Client: The target is putative lipoprotein MAH_0816 from Mycobacterium avium subsp. hominissuis: CSSRSASAVSSTATVTVDGKDSTMHIVKCTQLEWYRMINIGSDFAGAKIVIDQRAHPVTAESVRIQNLNGFTGMYSRGGDGNADLRLSGDKFTITGTAHGYKADKPGDAATATFKIVTAC

The starting antibody Fv, numbered sequentially along each chain, is: VH: QVQLVQSGAEVKKPGSSVKVSCKASGYTFLIYYIHWVRQAPGQGLEWIGVINPYYDDIAYNQKFKGRATITADKSTSTAYMELSSLRSEDTAVYYCARNKQPLAFFDYGMDVWGQGTLVTVSS VL: QIQLTQSPSSLSASVGDRVTITCSASSSVFYLYWYQQKPGKAPKAWIYKTSKLESGVPSRFSGSGSGTDYTLTISSLQPEDFATYYCQQGFLLPATFGGGTKVEIK

Predicted complex (target, then binder):
């Protein structure tokens, strides 16, 4: 019995911060209760997303950006900024704004736009 | 109701170690970070570290790195903090506290505190 | 690490007074947390994300601020408000606390 190899779904993610793309090749997805967690890249450079699947509509609980385009920061639900989640099949597209700092001025507050495209 | 219940008071000699437990109940243990904070008599609050029991993600205050060990036992919903090479200035009430934001990043506020564990270090 | 300077370190005020406690950070934080601690007790979460009251906290309490400068205000001090109040930043680890403000009621 030959099963067709599923088309390889890229384990890549694109994270765009203030218009600059970063392509990541490590994407780890886990589920804990009603939360879907997506870890992209590394602790040194990457993104972490927590999705609340009990929310109506399904929404991003938090987004952390670590050292991408010189920006480190976050969005969390109920705080400043925003995040929109779109689902298309197994593709997650999360767009919004985050608050944090730029590497060249780490003591100063900064905001950044983000777009994260990833799949589990 | 969300609750953190800590182990009882301890009297220790200089140079020894202490391990304080923090049993969580009333919520899903794995989705919340647990912080450890201490308070010396008459003093303010000092952060020791935090653990995410799901990712086994641990951060320590550099002041305690090398002496503090934070662990979690998922099967008993219990976090632990062990402090070694005790000195008299380690005399304090040690607290565990739950992070308010589930699975937090950059949002390390605390919402539920344990009752505290007095550790007295004396000869 | 981000240092928090809390002011004043102590104060004494009459029932009904407006009380303001300030917390200044050495660099920008985005949310500040406040805890109330009564003698012999664990701290209690009081205000989260700068301005949001925890459940059960009386509406006479408020929090405000942005960037580096934050305040906790009690609009009309009550006898049960005797406590020490601590600010805390949780934007960057290590989490850090202000030195506390002891509020005494005359």
């Amino acid at each position: 019995c030959s099963s067709r190899s599923a088309s390889a779904v890229s384990s890549t993610a694109t994270v765009t911060v203030d218009g600059k793309d970063s392509t990541m090749h490590i994407v780890k997805c886990t589920q804990l209760e009603w939360y879907r967690m997506i870890n992209i890249g590394s602790d040194f450079a990457g993104a972490k997303i927590v999705i609340d699947q009990r929310a109506h509509p399904v929404t991003a609980e938090s987004v952390r950006i670590q050292n991408l385009n010189g920006f480190t920061g976050m969005y969390s639900r109920g705080g400043d900024g925003n995040a929109d989640l779109r689902l298309s099949g197994d593709k997650f597209t999360i767009t919004g704004t985050a608050h944090g700092y730029k590497a060249d001025k780490p003591g100063d507050a900064a905001t950044a736009t983000f777009k994260i495209v990833t799949a589990c | 109701q969300v609750q953190l219940v800590q182990s009882g008071a301890e009297v220790k000699k200089p140079g020894s170690s202490v391990k304080v437990s923090c049993k969580a109940s009333g919520y899903t243990f794995l989705i919340y970070y647990i912080h450890w904070v201490r308070q010396a008599p008459g003093q303010g609050l000092e952060w020791i570290g935090v653990i995410n029991p799901y990712y086994d993600d641990i951060a320590y205050n550099q002041k305690f790195k090398g002496r503090a060990t934070i662990t979690a036992d998922k099967s008993t919903s219990t976090a632990y903090m062990e402090l070694s090479s005790l000195r008299s200035e380690d005399t304090a009430v040690y607290y565990c506290a739950r992070n308010k934001q589930p699975l937090a990043f950059f949002d390390y506020g605390m919402d539920v505190w344990g009752q505290g564990t007095l550790v007295t270090v004396s000869s | 690490q981000i240092q928090l300077t809390q002011s004043p370190s102590s104060l004494s005020a009459s029932v009904g007074d407006r009380v303001t406690i300030t917390c200044s950070a050495s660099s920008s934080v985005f949310y500040l947390y406040w805890y109330q601690q009564k003698p012999g007790k664990a701290p209690k979460a009081w205000i989260y994300k700068t301005s949001k009251l925890e459940s059960g906290v009386p509406s006479r309490f408020s929090g405000s601020g942005s960037g580096t400068d934050y305040t906790l205000t009690i609009s009309s001090l009550q006898p049960e408000d005797f406590a020490t109040y601590y600010c805390q930043q949780g934007f960057l680890l290590p989490a850090t606390f202000g030195g506390g403000t002891k509020v005494e009621i005359k």

Where does it sit?

Consultant: The heavy loops cover target strands bearing L32, Y35, M37, V50, R64 and M74. The light loops reach target G78 to D80 and H99 to Y101. All structures and binding effects here come from computation, not measurement.

Client: Heavy I31 touches target L32 and Y35, and heavy D107 hydrogen-bonds to target S76. Tell me what heavy I31->L + D107->L does to affinity.

Consultant: It probably lowers predicted affinity. Heavy L31 adds target M37, while heavy L107 trades the hydrogen bond for contact with target M74. The extra packing may not repay that polar loss.

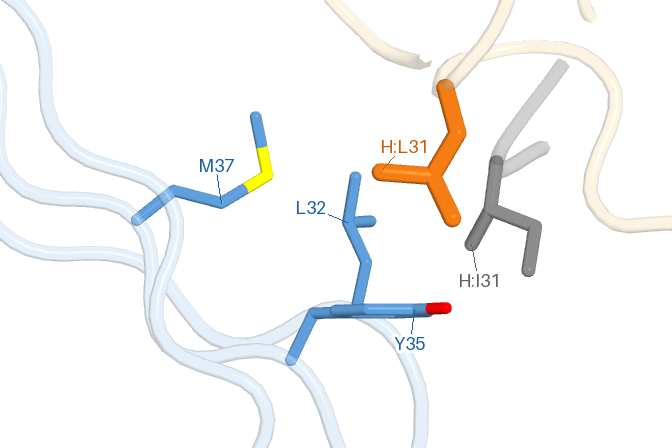
Heavy I31->L beside target L32, Y35 and M37, with the old side chain gray, the new one orange and target residues blue. Dashes in these pictures mark polar contacts in a single prediction; the text counts only contacts that most of the models share.

Client: Heavy L30 grazes target L32, and heavy Y54 rests on target L32 and M37. Should heavy L30->W + Y54->E go into affinity maturation?

Consultant: No; it seems to undermine predicted binding severely. No reliable pose emerges, so I can only suspect that glutamate suits this hydrophobic patch poorly or tryptophan is too bulky.

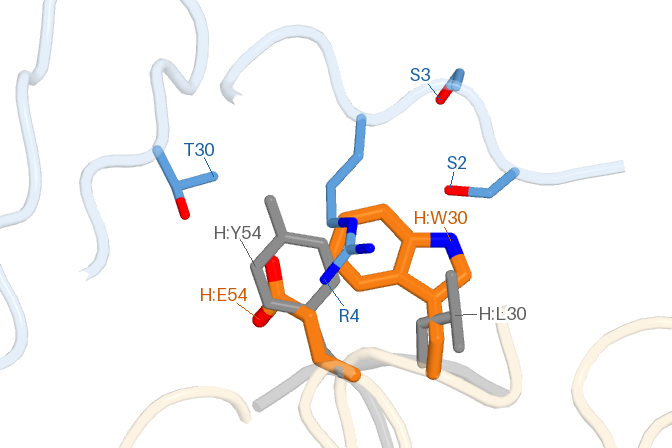
Heavy Y54->E + L30->W near target S2, S3, R4 and T30, with the parent overlaid on the new pose.

Client: Heavy F106 lies against target R64, T72, G73 and M74. Would you expect heavy Y54->F + F106->A to destabilise the complex?

Consultant: No, the modelled complex is likely stabilised, and this variant becomes the parent. Heavy F54 keeps target L32 and M37 and adds T30, while heavy A106 retains only target R64 and M74. Shedding the hydroxyl may seat the ring better, though neither mutation is tested alone.

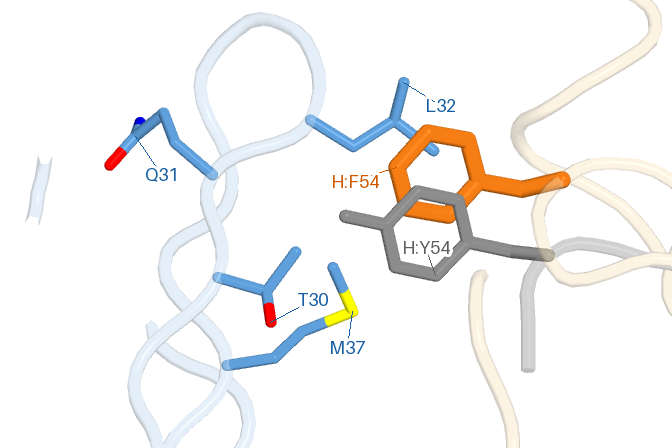
Heavy Y54->F beside target T30, Q31, L32 and M37.

Client: Heavy I31 now meets target E33, W34 and Y35, and light F91 meets target M74 and Y101. Does heavy I31->L + light F91->N sacrifice binding strength?

Consultant: Yes, predicted strength is sacrificed. Heavy L31 keeps those neighbours and adds target L32, but light N91 only brushes target R64. Either the lost ring or leucine's different branching could be responsible.

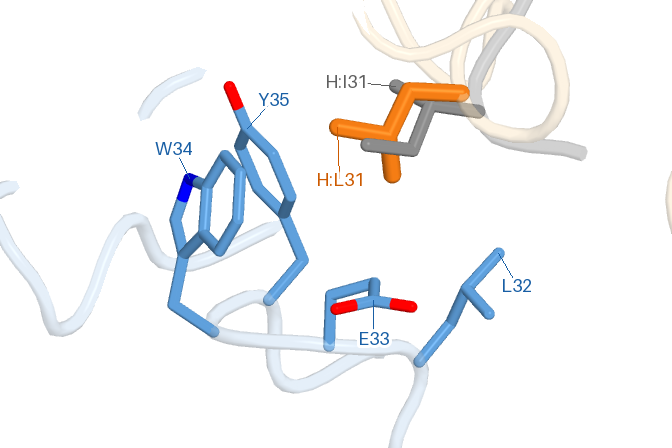
Heavy I31->L beside target L32, E33, W34 and Y35.

Client: Heavy L30 touches target L32, and heavy P102 touches target Y35 and E61. Rate heavy L30->V + P102->M as positive, negative, or null for affinity.

Consultant: Strongly negative, by prediction. Both positions keep their partners, but the pose shifts and heavy I31 loses target E33 and W34. Proline's rigidity may help hold CDR-H3 in shape.

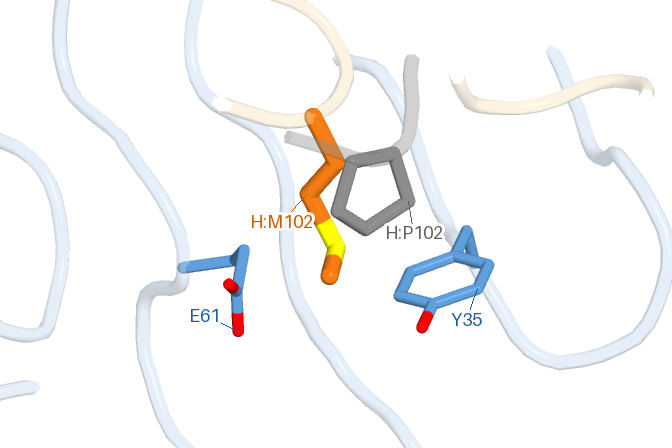
Heavy P102->M beside target Y35 and E61.

Client: Light Y31 contacts target M74 and G79 and hydrogen-bonds to the D80 backbone. Is heavy L30->V + light Y31->T an upgrade?

Consultant: No, more of a predicted sidegrade, so the parent stays. Light T31 keeps only target M74, but light K49 gains a hydrogen bond to the target R77 backbone, perhaps compensating. Heavy V30 looks tolerable here, which casts suspicion on methionine in the previous variant.

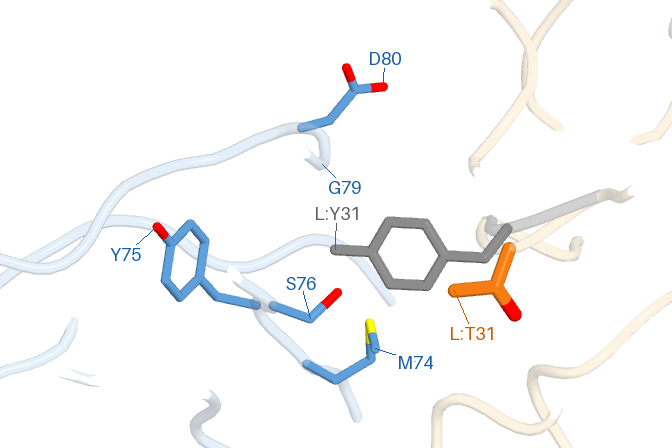
Light Y31->T beside target M74, G79 and D80.

Client: Light S28 hydrogen-bonds to the target backbone at G107 and A109, and heavy I31 covers target E33 to Y35. Tell me what heavy I31->K + light S28->K does to affinity.

Consultant: It lowers computed affinity. The pose shifts, with heavy K31 reaching target C1, S3 and L32, and light K28 meeting target G100 and P106. A long, charged side chain may be a poor substitute for isoleucine against the target's aromatics.

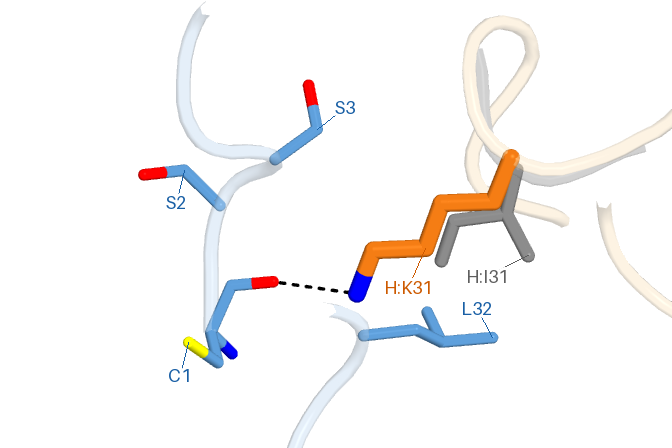
Heavy I31->K near target C1, S2, S3 and L32, with the parent overlaid on the new pose.

Client: Heavy F54 spans target T30, L32 and M37, and light F91 still meets target M74 and Y101. Should heavy F54->L + light F91->L go into affinity maturation?

Consultant: No; modelled binding suffers badly. Heavy L54 holds only target L32, and light L91 scarcely reaches target R64. Leucine is hydrophobic too, but apparently cannot cover what the rings do.

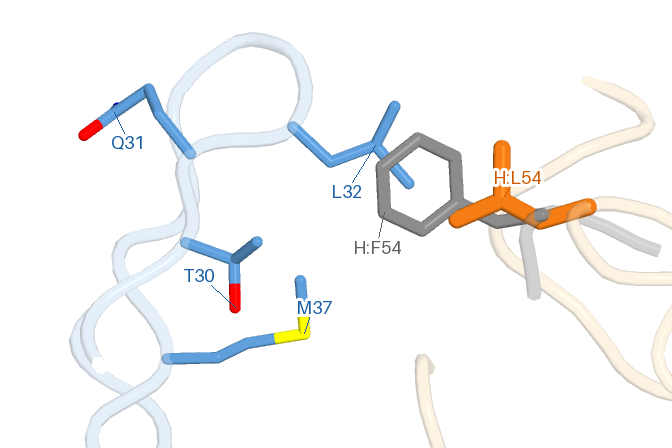
Heavy F54->L beside target T30, L32 and M37.

Client: Light K49 lies along target G78 and G79. Would you expect light K49->Y + F91->D to destabilise the complex?

Consultant: No, predicted stability stays about the same, and the parent is kept. Light Y49 adds target S76, while light D91 has no lasting contact. Either the ring at light 91 is dispensable or the tyrosine offsets its loss.

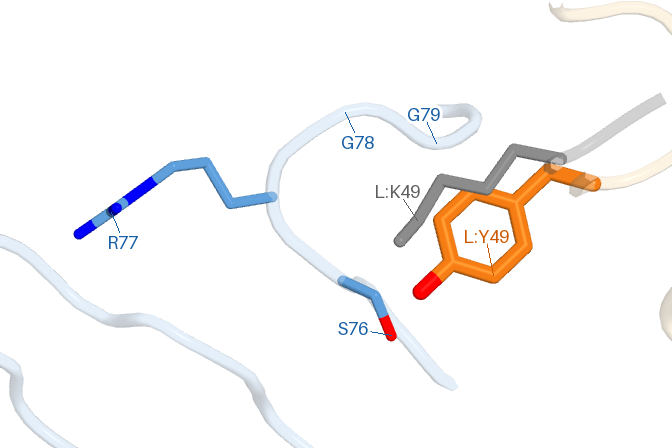
Light K49->Y beside target S76, R77, G78 and G79.

Client: Heavy F105 sits on target K48 and V50, and heavy L30 on target L32. Does heavy L30->F + F105->Q sacrifice binding strength?

Consultant: Yes, computed strength drops. Heavy F30 adds target E33, while heavy I31 loses target E33 and W34. Heavy Q105 touches target M37 instead of K48 and V50; a polar amide plausibly fits less well over valine and lysine's hydrocarbon stem.

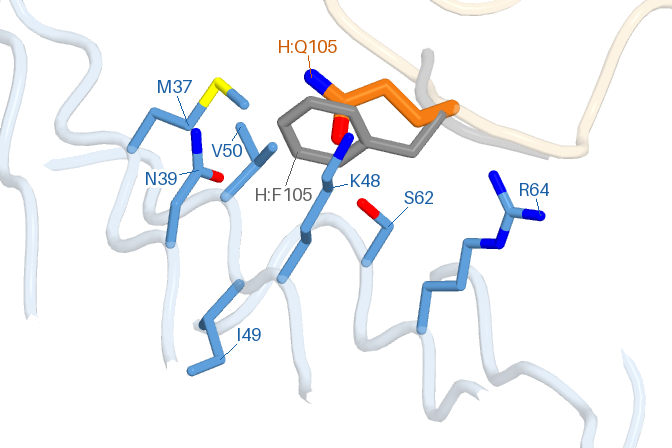
Heavy F105->Q beside target M37, K48 and V50.

Client: Heavy Y55 touches target T30 and M37, hydrogen-bonding to the former, and heavy A106 touches target R64 and M74. How do you rate heavy Y55->K + A106->F for affinity?

Consultant: Slightly positive in the prediction, making it the new parent. Heavy K55 has no stable contact, but the restored heavy F106 regains target T72 and G73, and heavy F105 adds target S62 and V63. Broader CDR-H3 packing may just outweigh the lost tyrosine.

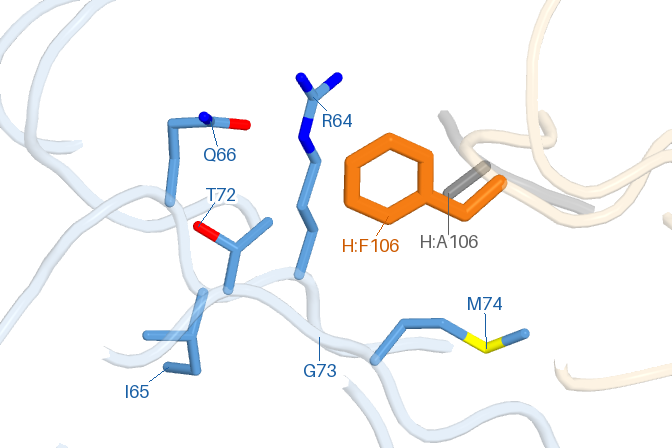
Heavy A106->F beside target R64, T72, G73 and M74.

Client: With that ring restored and light Y31 still bonded to the target D80 backbone, is heavy F106->Y + light Y31->F an upgrade?

Consultant: No, a predicted downgrade. Heavy Y106 hydrogen-bonds to target R64 and Q66 but leaves T72 and G73. Light F31, lacking the hydroxyl, loses target G79 and D80. The new bonds may not cover these losses, since polar groups must give up water to form them.

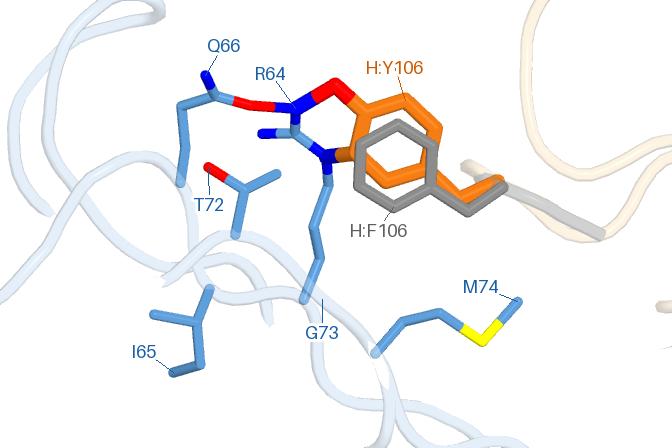
Heavy F106->Y beside target R64, Q66, T72 and M74.

Client: Light F30 rests on target G100 and Y101, and heavy L30 on target L32. Tell me what heavy L30->M + light F30->N does to affinity.

Consultant: It leaves predicted affinity essentially unchanged, so neither is kept. Heavy M30 still touches target L32. Light N30 contacts target M74 and H99 and hydrogen-bonds to the H99 and G100 backbone, possibly an even exchange for the ring.

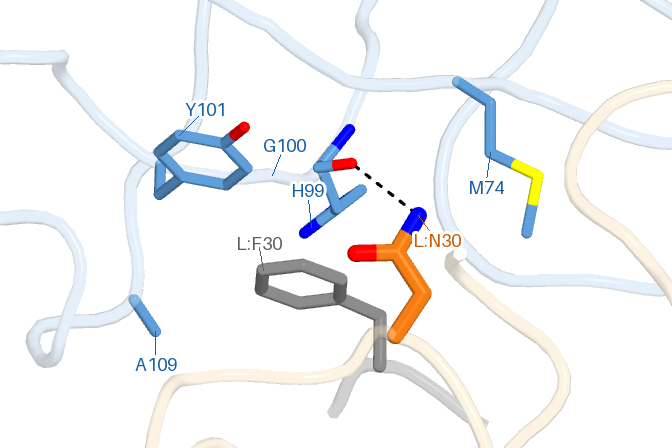
Light F30->N beside target M74, H99, G100 and Y101.

Client: Heavy F54 now contacts target R4, T30 and L32, and heavy Q101 hydrogen-bonds to target E61. Should heavy F54->Y + Q101->K go into affinity maturation?

Consultant: No; it seems to weaken modelled binding. The antibody takes a different pose in which neither residue holds a contact, so no salt bridge forms with target E61. The contacts cannot say which mutation drives the move.

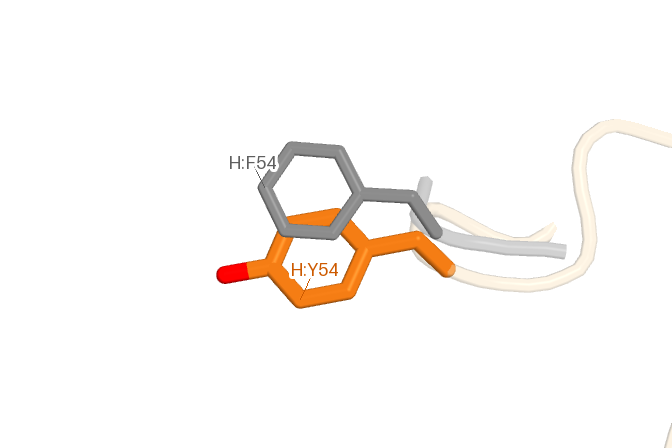
Heavy F54->Y with the parent overlaid on the new pose and no target residue near enough to draw.

Client: Heavy F105 covers target K48, V50 and S62 to R64. Would you expect heavy Q101->S + F105->M to destabilise the complex?

Consultant: No, computed stability is much the same, and the parent stands. Heavy S101 lets go of target E61, while heavy M105 loses target R64 but adds I49. A flexible hydrophobic chain can apparently cover much of the ring's footprint.

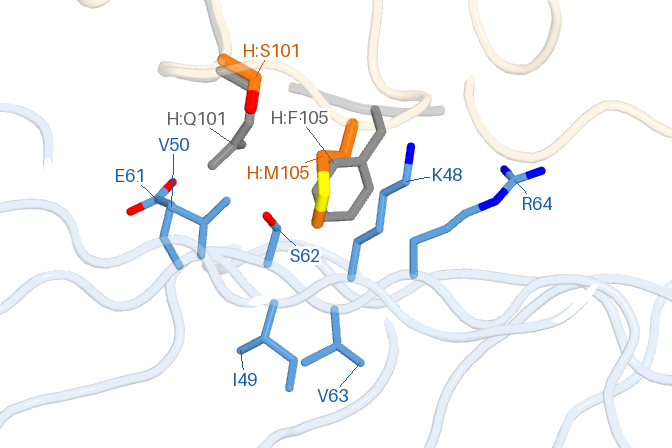
Heavy F105->M + Q101->S beside target K48, V50, E61 and S62.

Client: Heavy F105 therefore keeps that footprint, and light F30 keeps target G100 and Y101. Does heavy F105->Y + light F30->V sacrifice binding strength?

Consultant: No, predicted strength improves, and this becomes the parent. Heavy Y105 sits on target K48, V50 and R64, light V30 moves to target M74 and H99, and heavy D107 also gains target M74. Closer packing around that methionine may help, but the two mutations cannot be separated.

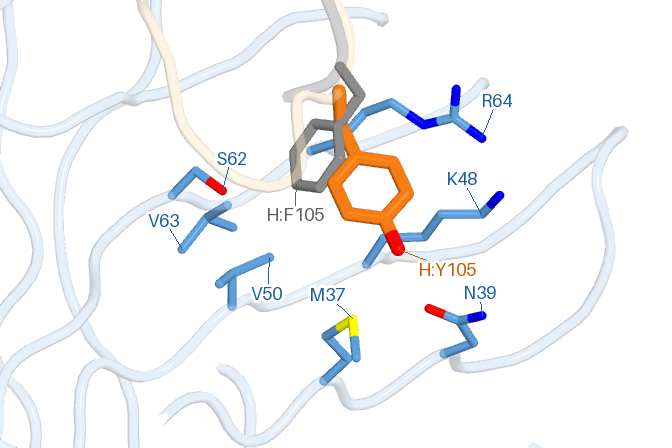
Heavy F105->Y beside target K48, V50 and R64.

Client: Heavy I31 still covers target E33 to Y35, while heavy N52 has no regular partner. Rate heavy I31->R + N52->S for affinity.

Consultant: Strongly negative, as modelled. In a different pose, heavy R31 finds no steady partner and heavy S52 touches target F44. As with lysine, losing isoleucine's compact packing may unseat this loop.

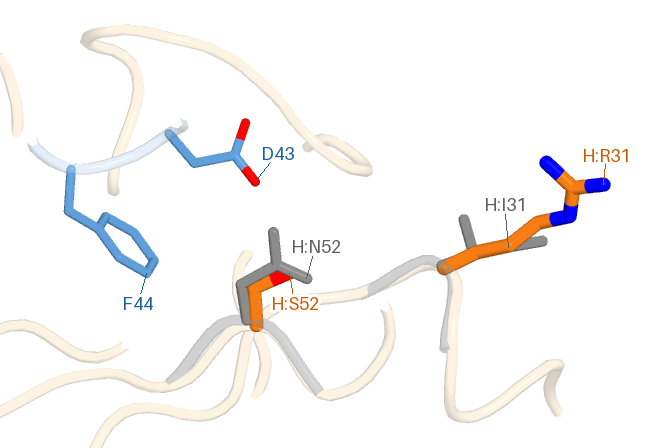
Heavy I31->R + N52->S near target D43 and F44, with the parent overlaid on the new pose.

Client: Which design comes out best?

Consultant: The one carrying heavy Y54->F + Y55->K + F105->Y + light F30->V. It is predicted to be far better than the start, with moderate confidence in its interface. Its sequence is: VH: QVQLVQSGAEVKKPGSSVKVSCKASGYTFLIYYIHWVRQAPGQGLEWIGVINPFKDDIAYNQKFKGRATITADKSTSTAYMELSSLRSEDTAVYYCARNKQPLAYFDYGMDVWGQGTLVTVSS VL: QIQLTQSPSSLSASVGDRVTITCSASSSVVYLYWYQQKPGKAPKAWIYKTSKLESGVPSRFSGSGSGTDYTLTISSLQPEDFATYYCQQGFLLPATFGGGTKVEIK

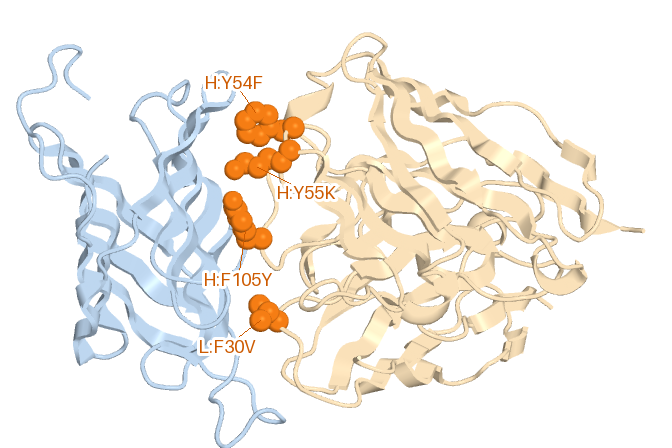
The final complex, with the target pale blue, the binder pale orange and side chains that differ from the start as orange spheres.

Client: What does this target want from a binder?

Consultant: The predictions favor hydrophobic coverage of its strands: isoleucine at heavy 31 against target W34 and Y35, phenylalanine at heavy 54 over target L32 and M37, and heavy P102 and L103 at target Y35. They favor a ring at heavy 105 over target K48 and V50, with methionine tolerated. Heavy F106, light V30 and light Y31 surround target M74, although smaller residues at heavy 106 and light 31 can pass. Heavy D107 and light K49 supply hydrogen bonds to target S76.

They lean against replacing heavy I31 or P102, putting glutamate or leucine at heavy 54, glutamine at heavy 105, or tyrosine at heavy 106. Every variant pairs two mutations, so each preference remains an inference.